Biochemist: The target is a DUF6950 domain-containing protein from Gammaproteobacteria: MKRKNDWPTELANFLLKTRKTPFKWGENDCCLFAANAILAMGGKDVAKDVRGHYTTAIGARRIMKSLGAANVVELLTQRLGEPDGKLMRGAIVAVESDGQQVAGVFYHKPWALTVNDGLQGMPHESVIASWSLS

The starting binder is a nanobody, numbered sequentially rather than by an antibody scheme: EVQLVESGGGLVQPGGSLRLSCTASGMIDRISSMGWYRQAPGNQRELAATIFSGGVPNYADSVKGRFTISRDKNTVYLQMNSLKPEDTAVYYCHLILTRRGEGTDDYWGQGTQVTVSS

Modelled complex:
């Protein structure tokens, strides 16, 4: 997957912007955060099909089931290929918290956008799969 | 390599019906969604309806209850009932594929004119 020349700065700026951006299903949410990080780094929109097509958590879950993905790891695998397990700046991660899988991006630590608490740094041990995109 | 063939547009009176169809052919890996966007003169292209691979539809508020989207393999249909002059637009078929390891790719049809007028 291609990245901009200055993608580490672009990723850092994206994280700062996301911290200040209100959570909104279908635009800036826990489902789109990883796709938005890829876009910020200069990649393709890997969530182009779902972006803007739901306005609620229930709507998001209905679409994910309709796409044939049982969980976040399967959905990311469909789009990114097999996880390689490498944790480095710009890697996409699947993290597990309270029995739920959430997509995120690695930048010094795993980051995930949460419904109630916004952008959160996650424990390294919560990572269950990763994609270096190199 | 991927082609979209649209049909079913035309001229109809207010309150009338039309049925659009669009068939995808060529290198079709995994369809994520198919649907229609529409563009009236002087406006931006906007979603009319989409249907995801497992059958879940999504409709613009302006067409809910009047339009019904459905899919049979590589062909998507849009049944448009109770048509209004505001529905007058070019309707573009939209196909999104998931290609393993490459994210998503999208394709657009050439467009078919729908005109709702007395």
């Amino acid at each position: 997957m291609k990245r901009k020349n200055d993608w580490p700065t672009e990723l850092a700026n994206f994280l700062l912007k996301t911290r200040k951006t209100p959570f909104k299903w279908g635009e800036n949410d826990c489902c789109l955060f990883a796709a938005n990080a890829i876009l910020a780094m200069g990649g393709k929109d890997v969530a182009k099909d779902v972006r803007g097509h739901y306005t609620t958590a229930i709507g998001a879950r209905r679409i994910m089931k309709s796409l044939g993905a049982a969980n976040v790891v399967e959905l990311l695998t469909q789009r990114l290929g097999e996880p390689d397990g490498k944790l480095m700046r710009g890697a996409i991660v699947a993290v597990e918290s309270d029995g739920q899988q959430v997509a995120g991006v690695f930048y010094h630590k795993p980051w995930a956008l949460t419904v109630n608490d916004g952008l959160q740094g996650m424990p390294h041990e919560s990572v269950i799969a990763s994609w270096s995109l190199s | 390599e991927v082609q979209l063939v649209e049909s079913g547009g035309g001229l109809v009176q207010p309150g009338g019906s039309l049925r659009l169809s669009c068939t995808a052919s060529g290198m079709i890996d995994r369809i994520s969604s198919m649907g229609w966007y529409r563009q009236a003169p002087g406006n931006q292209r906007e979603l009319a309806a989409t249907i995801f691979s497992g059958g879940v539809p999504n409709y613009a508020d302006s067409v809910k209850g009047r339009f019904t989207i459905s899919r049979d393999k590589n062909t998507v249909y849009l049944q448009m009932n109770s048509l209004k002059p505001e529905d007058t637009a070019v309707y573009y078929c939209h196909l999104i594929l998931t290609r393993r390891g490459e994210g998503t790719d999208d394709y657009w049809g050439q467009g078919t004119q729908v005109t709702v007028s007395s």

Structural biologist: All structures and binding effects here are inferred by computation, not observed in experiments.

Biochemist: Would the replacement T98L make the binder better?

Structural biologist: Probably, yes. In CDR3, threonine rests against the target's Q78, while leucine reaches both Q78 and R79. The larger hydrocarbon side chain likely covers more of their nonpolar stems. T98L is carried forward.

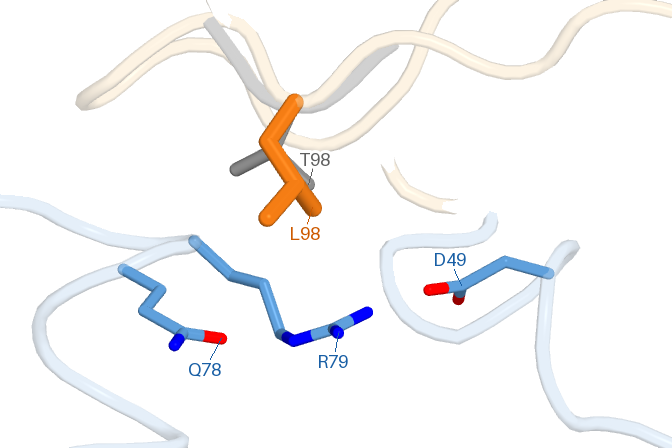
T98L, with the old side chain gray, the new one orange, and target residues D49, Q78 and R79 blue. Here and below, any dashes link polar atoms that lie close in one sampled model; a bond that most other predictions lack is treated as absent in the text.

Biochemist: Describe how the S32G and G54Y variant binds compared with the best design so far.

Structural biologist: It is predicted to bind far more weakly, so both replacements are dropped. S32 in CDR1 normally hydrogen-bonds to target D49, and the backbone of G54 in CDR2 to target S66. The variant cannot be placed reliably. Glycine removes a hydroxyl and tyrosine may crowd a close backbone approach, but their effects cannot be separated.

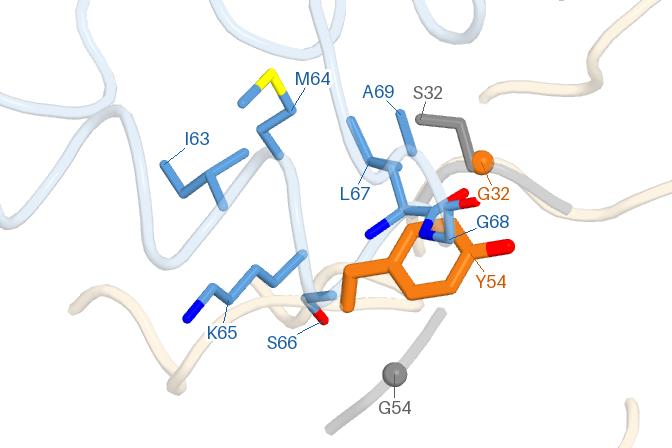
G54Y and S32G, laid onto the earlier design's pose, with target residues I63 through A69.

Biochemist: How does the V56L and T104V variant fare?

Structural biologist: It fares better in the predictions. In CDR2, leucine keeps valine's contacts with target R62 and S66 and adds I63. In CDR3, position 104 trades a hydrogen bond to the target's D45 backbone for packing against V46. Binder F52 loses touch with target D49. Extra hydrophobic contact at either site could explain the gain, and both replacements stay.

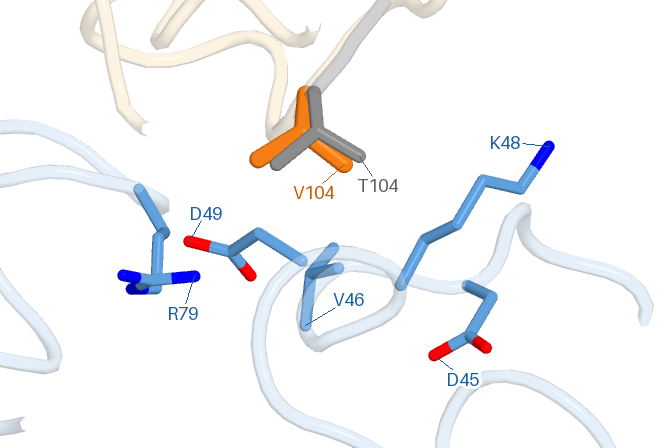
T104V with target residues D45, V46, K48, D49 and R79.

Biochemist: What do S33N and I96L do to affinity?

Structural biologist: They lower predicted affinity and are set aside. In CDR1, S33 only grazes target D49, whereas asparagine hydrogen-bonds to its backbone. In CDR3, leucine meets target K48 and D49 as isoleucine does. Binder F52 and V104 gain packing, but binder L47 and T50 both lose the target's H53, which may outweigh those additions.

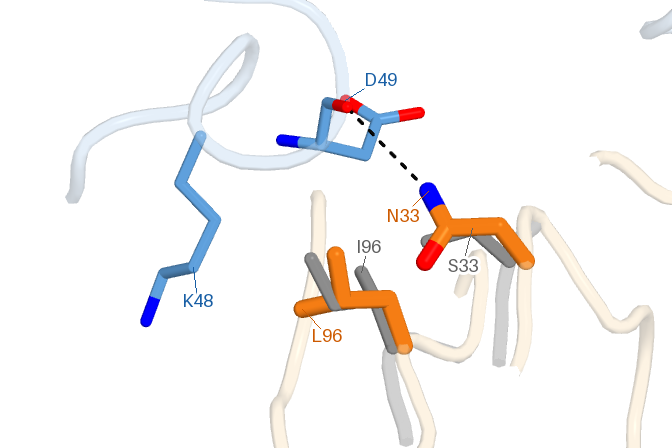
I96L and S33N with target residues K48 and D49.

Biochemist: Would S53N with D105N improve the binder?

Structural biologist: Probably not; it looks worse, and neither is kept. S53 in CDR2 hydrogen-bonds to the target's S66 backbone, while asparagine merely brushes that residue. In CDR3, neutralizing D105 removes its salt bridge with target K44. Either loss could be responsible.

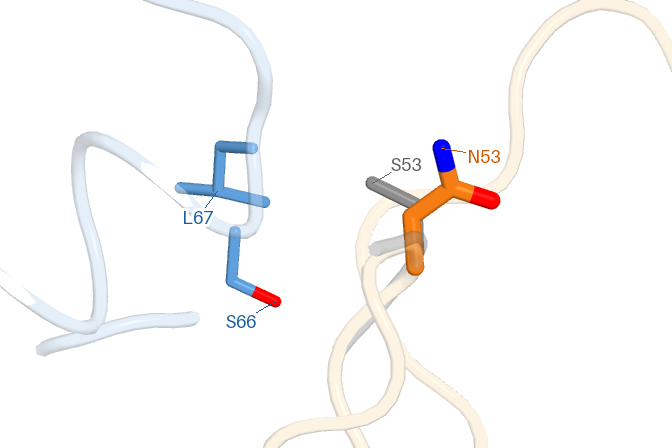
S53N beside target residues S66 and L67.

Biochemist: How does the G55E variant bind compared with the best design so far?

Structural biologist: More weakly, by prediction, so glycine stays. This CDR2 position loses its backbone hydrogen bond to target S66, as does its neighbour L56, and glutamate makes little contact in return. Binder F52 regains target D49, apparently without compensating. Glycine may allow a turn shape that glutamate disfavors.

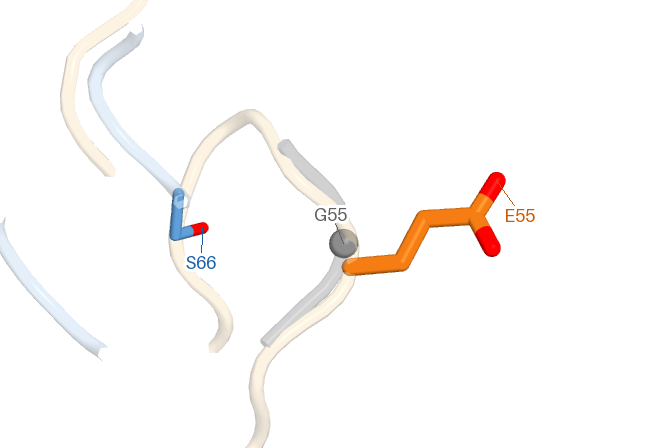
G55E beside target residue S66.

Biochemist: Briefly, how does the S32W and N58Y variant fare?

Structural biologist: Far worse in the modelling, and it is discarded. It alters the binder's hydrogen-bond partners for target D49, in CDR1, and target H53, in CDR2. No dependable arrangement emerges for the variant, so it is only an inference that the aromatic rings are too bulky for these polar sites.

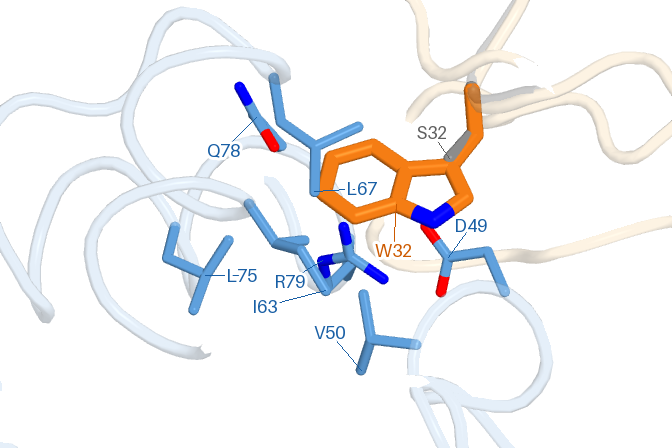
S32W, laid onto the earlier design's pose, with target residues including D49, V50, L67 and R79.

Biochemist: What do T50R and D105E do to affinity?

Structural biologist: They sharply lower the computed affinity, so neither stays. Arginine in CDR2 still lies against target H53, as threonine does. Glutamate keeps the charge at 105 but loses the salt bridge to target K44, suggesting that length matters there. Binder I96 also loses its packing with target K48.

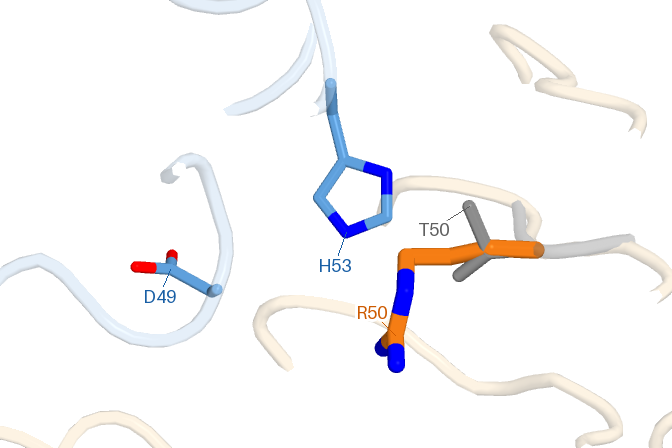
T50R with target residues D49 and H53.

Biochemist: Would I96V make the binder better?

Structural biologist: Probably not; it looks about unchanged, and isoleucine remains. Valine, one carbon smaller, keeps contact with target D49 but no longer reaches K48. That particular packing seems to contribute little.

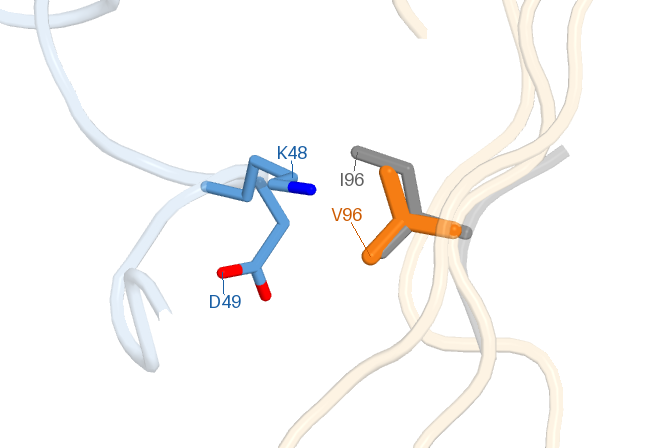
I96V with target residues K48 and D49.

Biochemist: Describe how the L56T and D105E variant binds relative to the best design so far.

Structural biologist: It is expected to bind much more weakly and is dropped. Threonine adds a hydrogen bond to target S66 but gives up leucine's packing against I63 and S66. Glutamate again misses target K44. New packing by binder F52 and N58 does not rescue the variant, and either replacement could drive the decline.

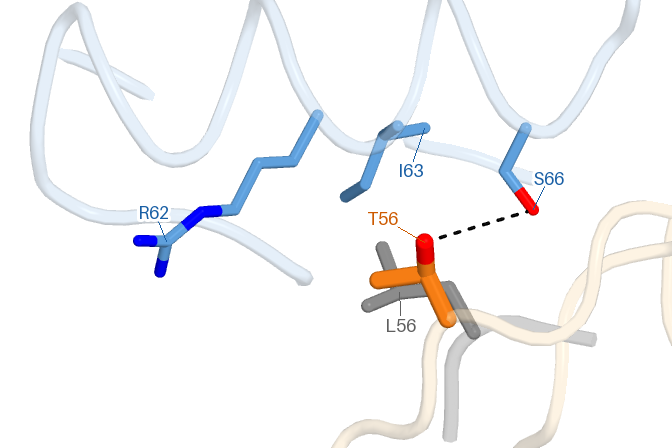
L56T with target residues R62, I63 and S66.

Biochemist: How does the variant with R30K and R100K fare?

Structural biologist: About equally in the predictions, so the arginines stay. R30 in CDR1 hydrogen-bonds to the target's L67 backbone, and R100 in CDR3 forms a salt bridge with target E82. The lysines only skim the surface. Those original interactions may be worth little because water competes for them.

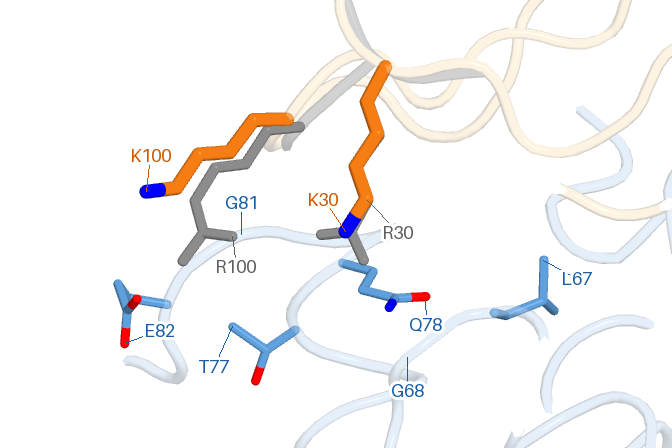
R100K and R30K with target residues including L67, Q78 and E82.

Biochemist: What do S32V and F52T do to affinity?

Structural biologist: They greatly reduce predicted affinity, and neither is adopted. Valine lacks the hydroxyl that S32 offers target D49. Threonine removes the CDR2 ring that sits against target H53, I63 and L67. Both losses are plausible causes, but the variant's position is too uncertain to assign new contacts.

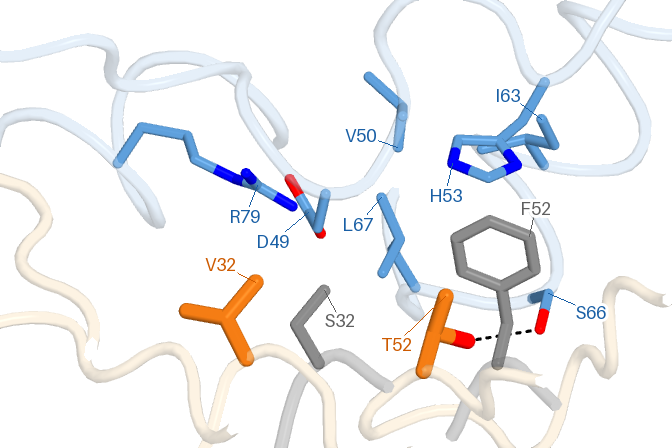
F52T and S32V with target residues including D49, H53, I63 and L67.

Biochemist: Would R100L improve the binder?

Structural biologist: Probably not; it looks much the same and is not kept. Leucine gives up the salt bridge with target E82 and makes only glancing contact with Q78. As with lysine, that bridge appears dispensable.

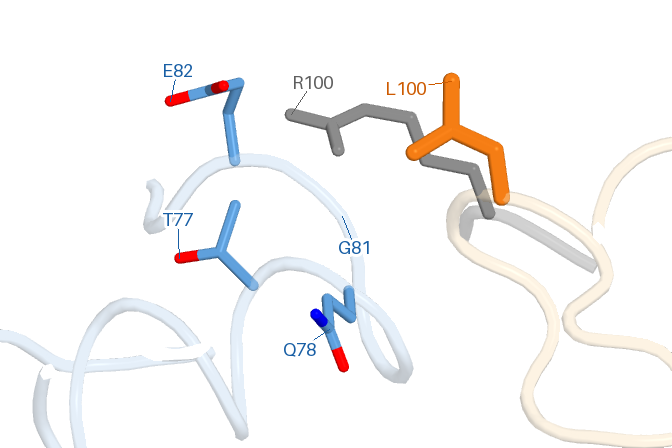
R100L with target residues T77, Q78, G81 and E82.

Biochemist: How does the T50I variant bind compared with the best design so far?

Structural biologist: About as tightly, by prediction, so threonine stays. Both branched side chains lean on target H53, suggesting that the hydroxyl is unnecessary. Binder N58 loses its hydrogen bond to that histidine at no evident net cost.

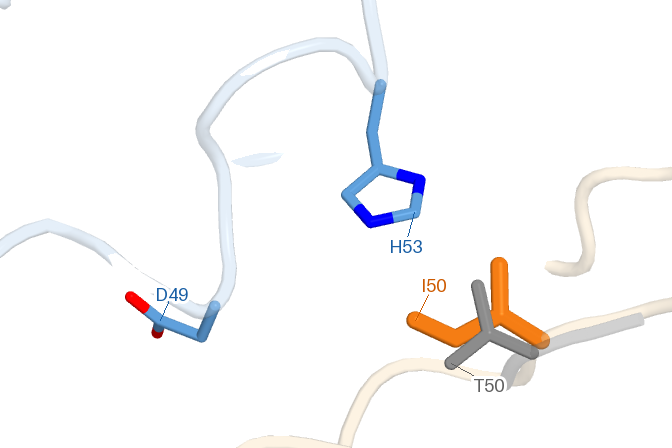
T50I with target residues D49 and H53.

Biochemist: In short, how does the G55S and D106G variant fare?

Structural biologist: Far worse computationally, so both are rejected. D106 in CDR3 normally lies against target K48 and forms a salt bridge with it, which glycine cannot do. Serine at 55 may disturb the turn facing target S66. With no trustworthy model of this complex, the cause stays open.

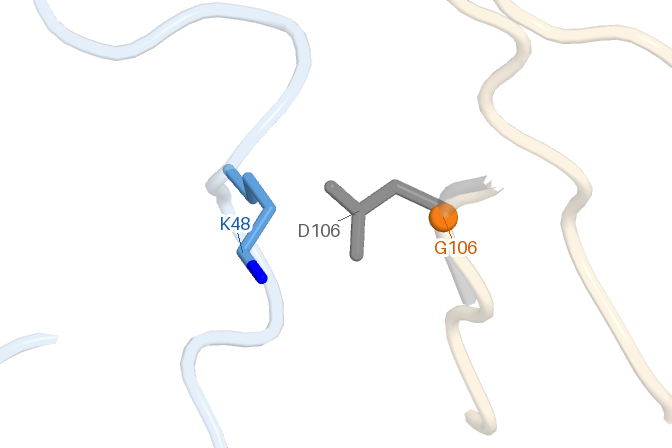
D106G, laid onto the earlier design's pose, with target residue K48.

Biochemist: What do D29S and S32N do to affinity?

Structural biologist: They raise predicted affinity, and both CDR1 replacements are carried forward. Position 29 has no stable target contact before or after. Asparagine at 32 keeps the hydrogen bond and packing with target D49 and also reaches L67. Binder G101 gains a backbone hydrogen bond with target Q78, while binder G55 loses its bond to target S66. Asparagine's longer polar side chain is a plausible explanation, though D29S may contribute indirectly.

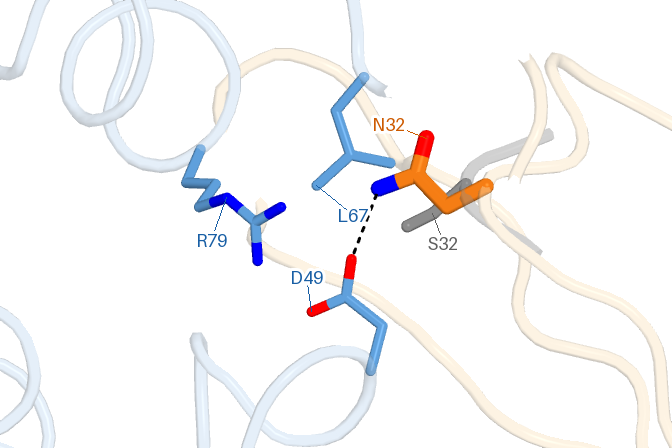
S32N with target residues D49, L67 and R79.

Biochemist: Would G54Q with R100S make the binder better?

Structural biologist: Probably not; it looks far worse and is dropped. The variant has no convincing placement. In the best design so far, R100 just brushes target Q78, whereas G54 hydrogen-bonds through its backbone to target S66. Since position 100 tolerates other replacements, losing the glycine is the likelier cause, though it is not isolated.

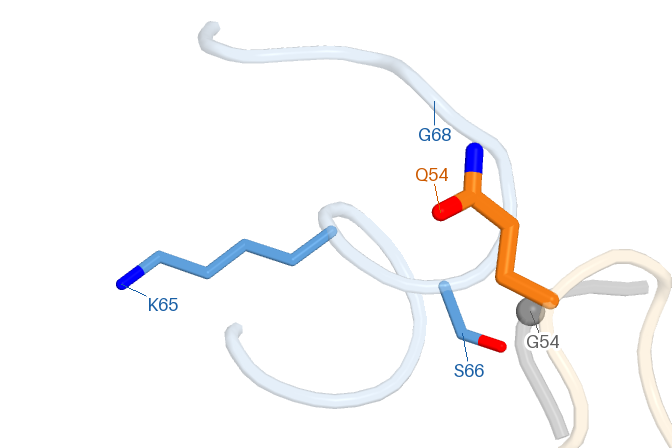
G54Q with target residues K65, S66 and G68.

Biochemist: Describe how the G101R variant binds compared with the best design so far.

Structural biologist: It is predicted to bind more weakly, so glycine stays. Arginine rests against target G81, but the backbone hydrogen bonds from binder 101 to target Q78 and from binder E102 to target R79 disappear. Glycine probably lets CDR3 bend into position for that pairing.

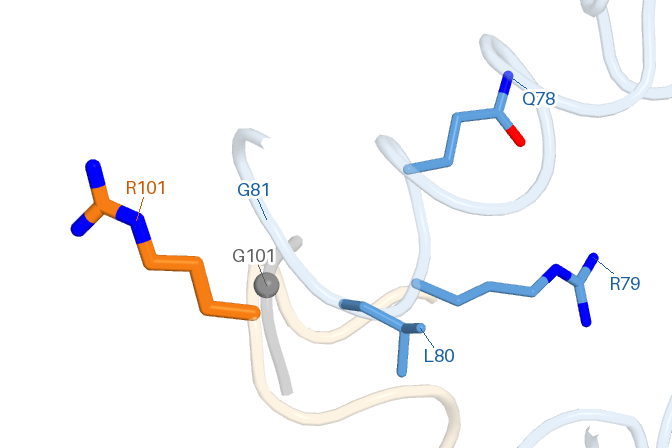
G101R with target residues Q78, R79, L80 and G81.

Biochemist: Which design is best overall?

Structural biologist: The one carrying D29S, S32N, V56L, T98L and T104V, which is predicted to be far better than the start and has a confidently modelled interface: EVQLVESGGGLVQPGGSLRLSCTASGMISRINSMGWYRQAPGNQRELAATIFSGGLPNYADSVKGRFTISRDKNTVYLQMNSLKPEDTAVYYCHLILLRRGEGVDDYWGQGTQVTVSS

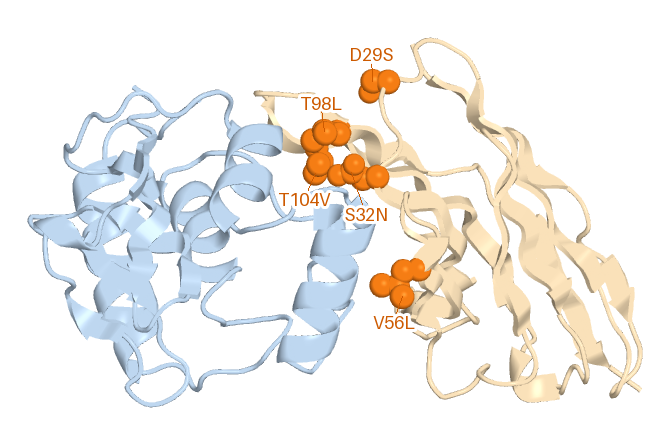
The whole final complex, with the target pale blue, the binder pale orange, and side chains that differ from the start as orange spheres.

Biochemist: What does this target want from a binder?

Structural biologist: The predictions favor hydrophobic side chains against its helices: binder L98 on target Q78 and R79, L56 on R62, I63 and S66, and the F52 ring on H53 and I63. They favor a modest polar residue at binder 32 for target D49, with asparagine in the best design, and aspartates at binder 105 and 106 for target K44 and K48. They also favor binder S53, G54 and G55 in the turn beside target S66, and G101 for backbone pairing with target Q78. Of these preferences, only those at 55, 98 and 101 rest on single replacements.

Binder positions 30 and 100 look tolerant, as do the conservative T50I and I96V. The predictions argue against adding side chains at those glycines, putting threonine at 52 or 56, lengthening or neutralizing D105, and placing glycine, valine or tryptophan at 32.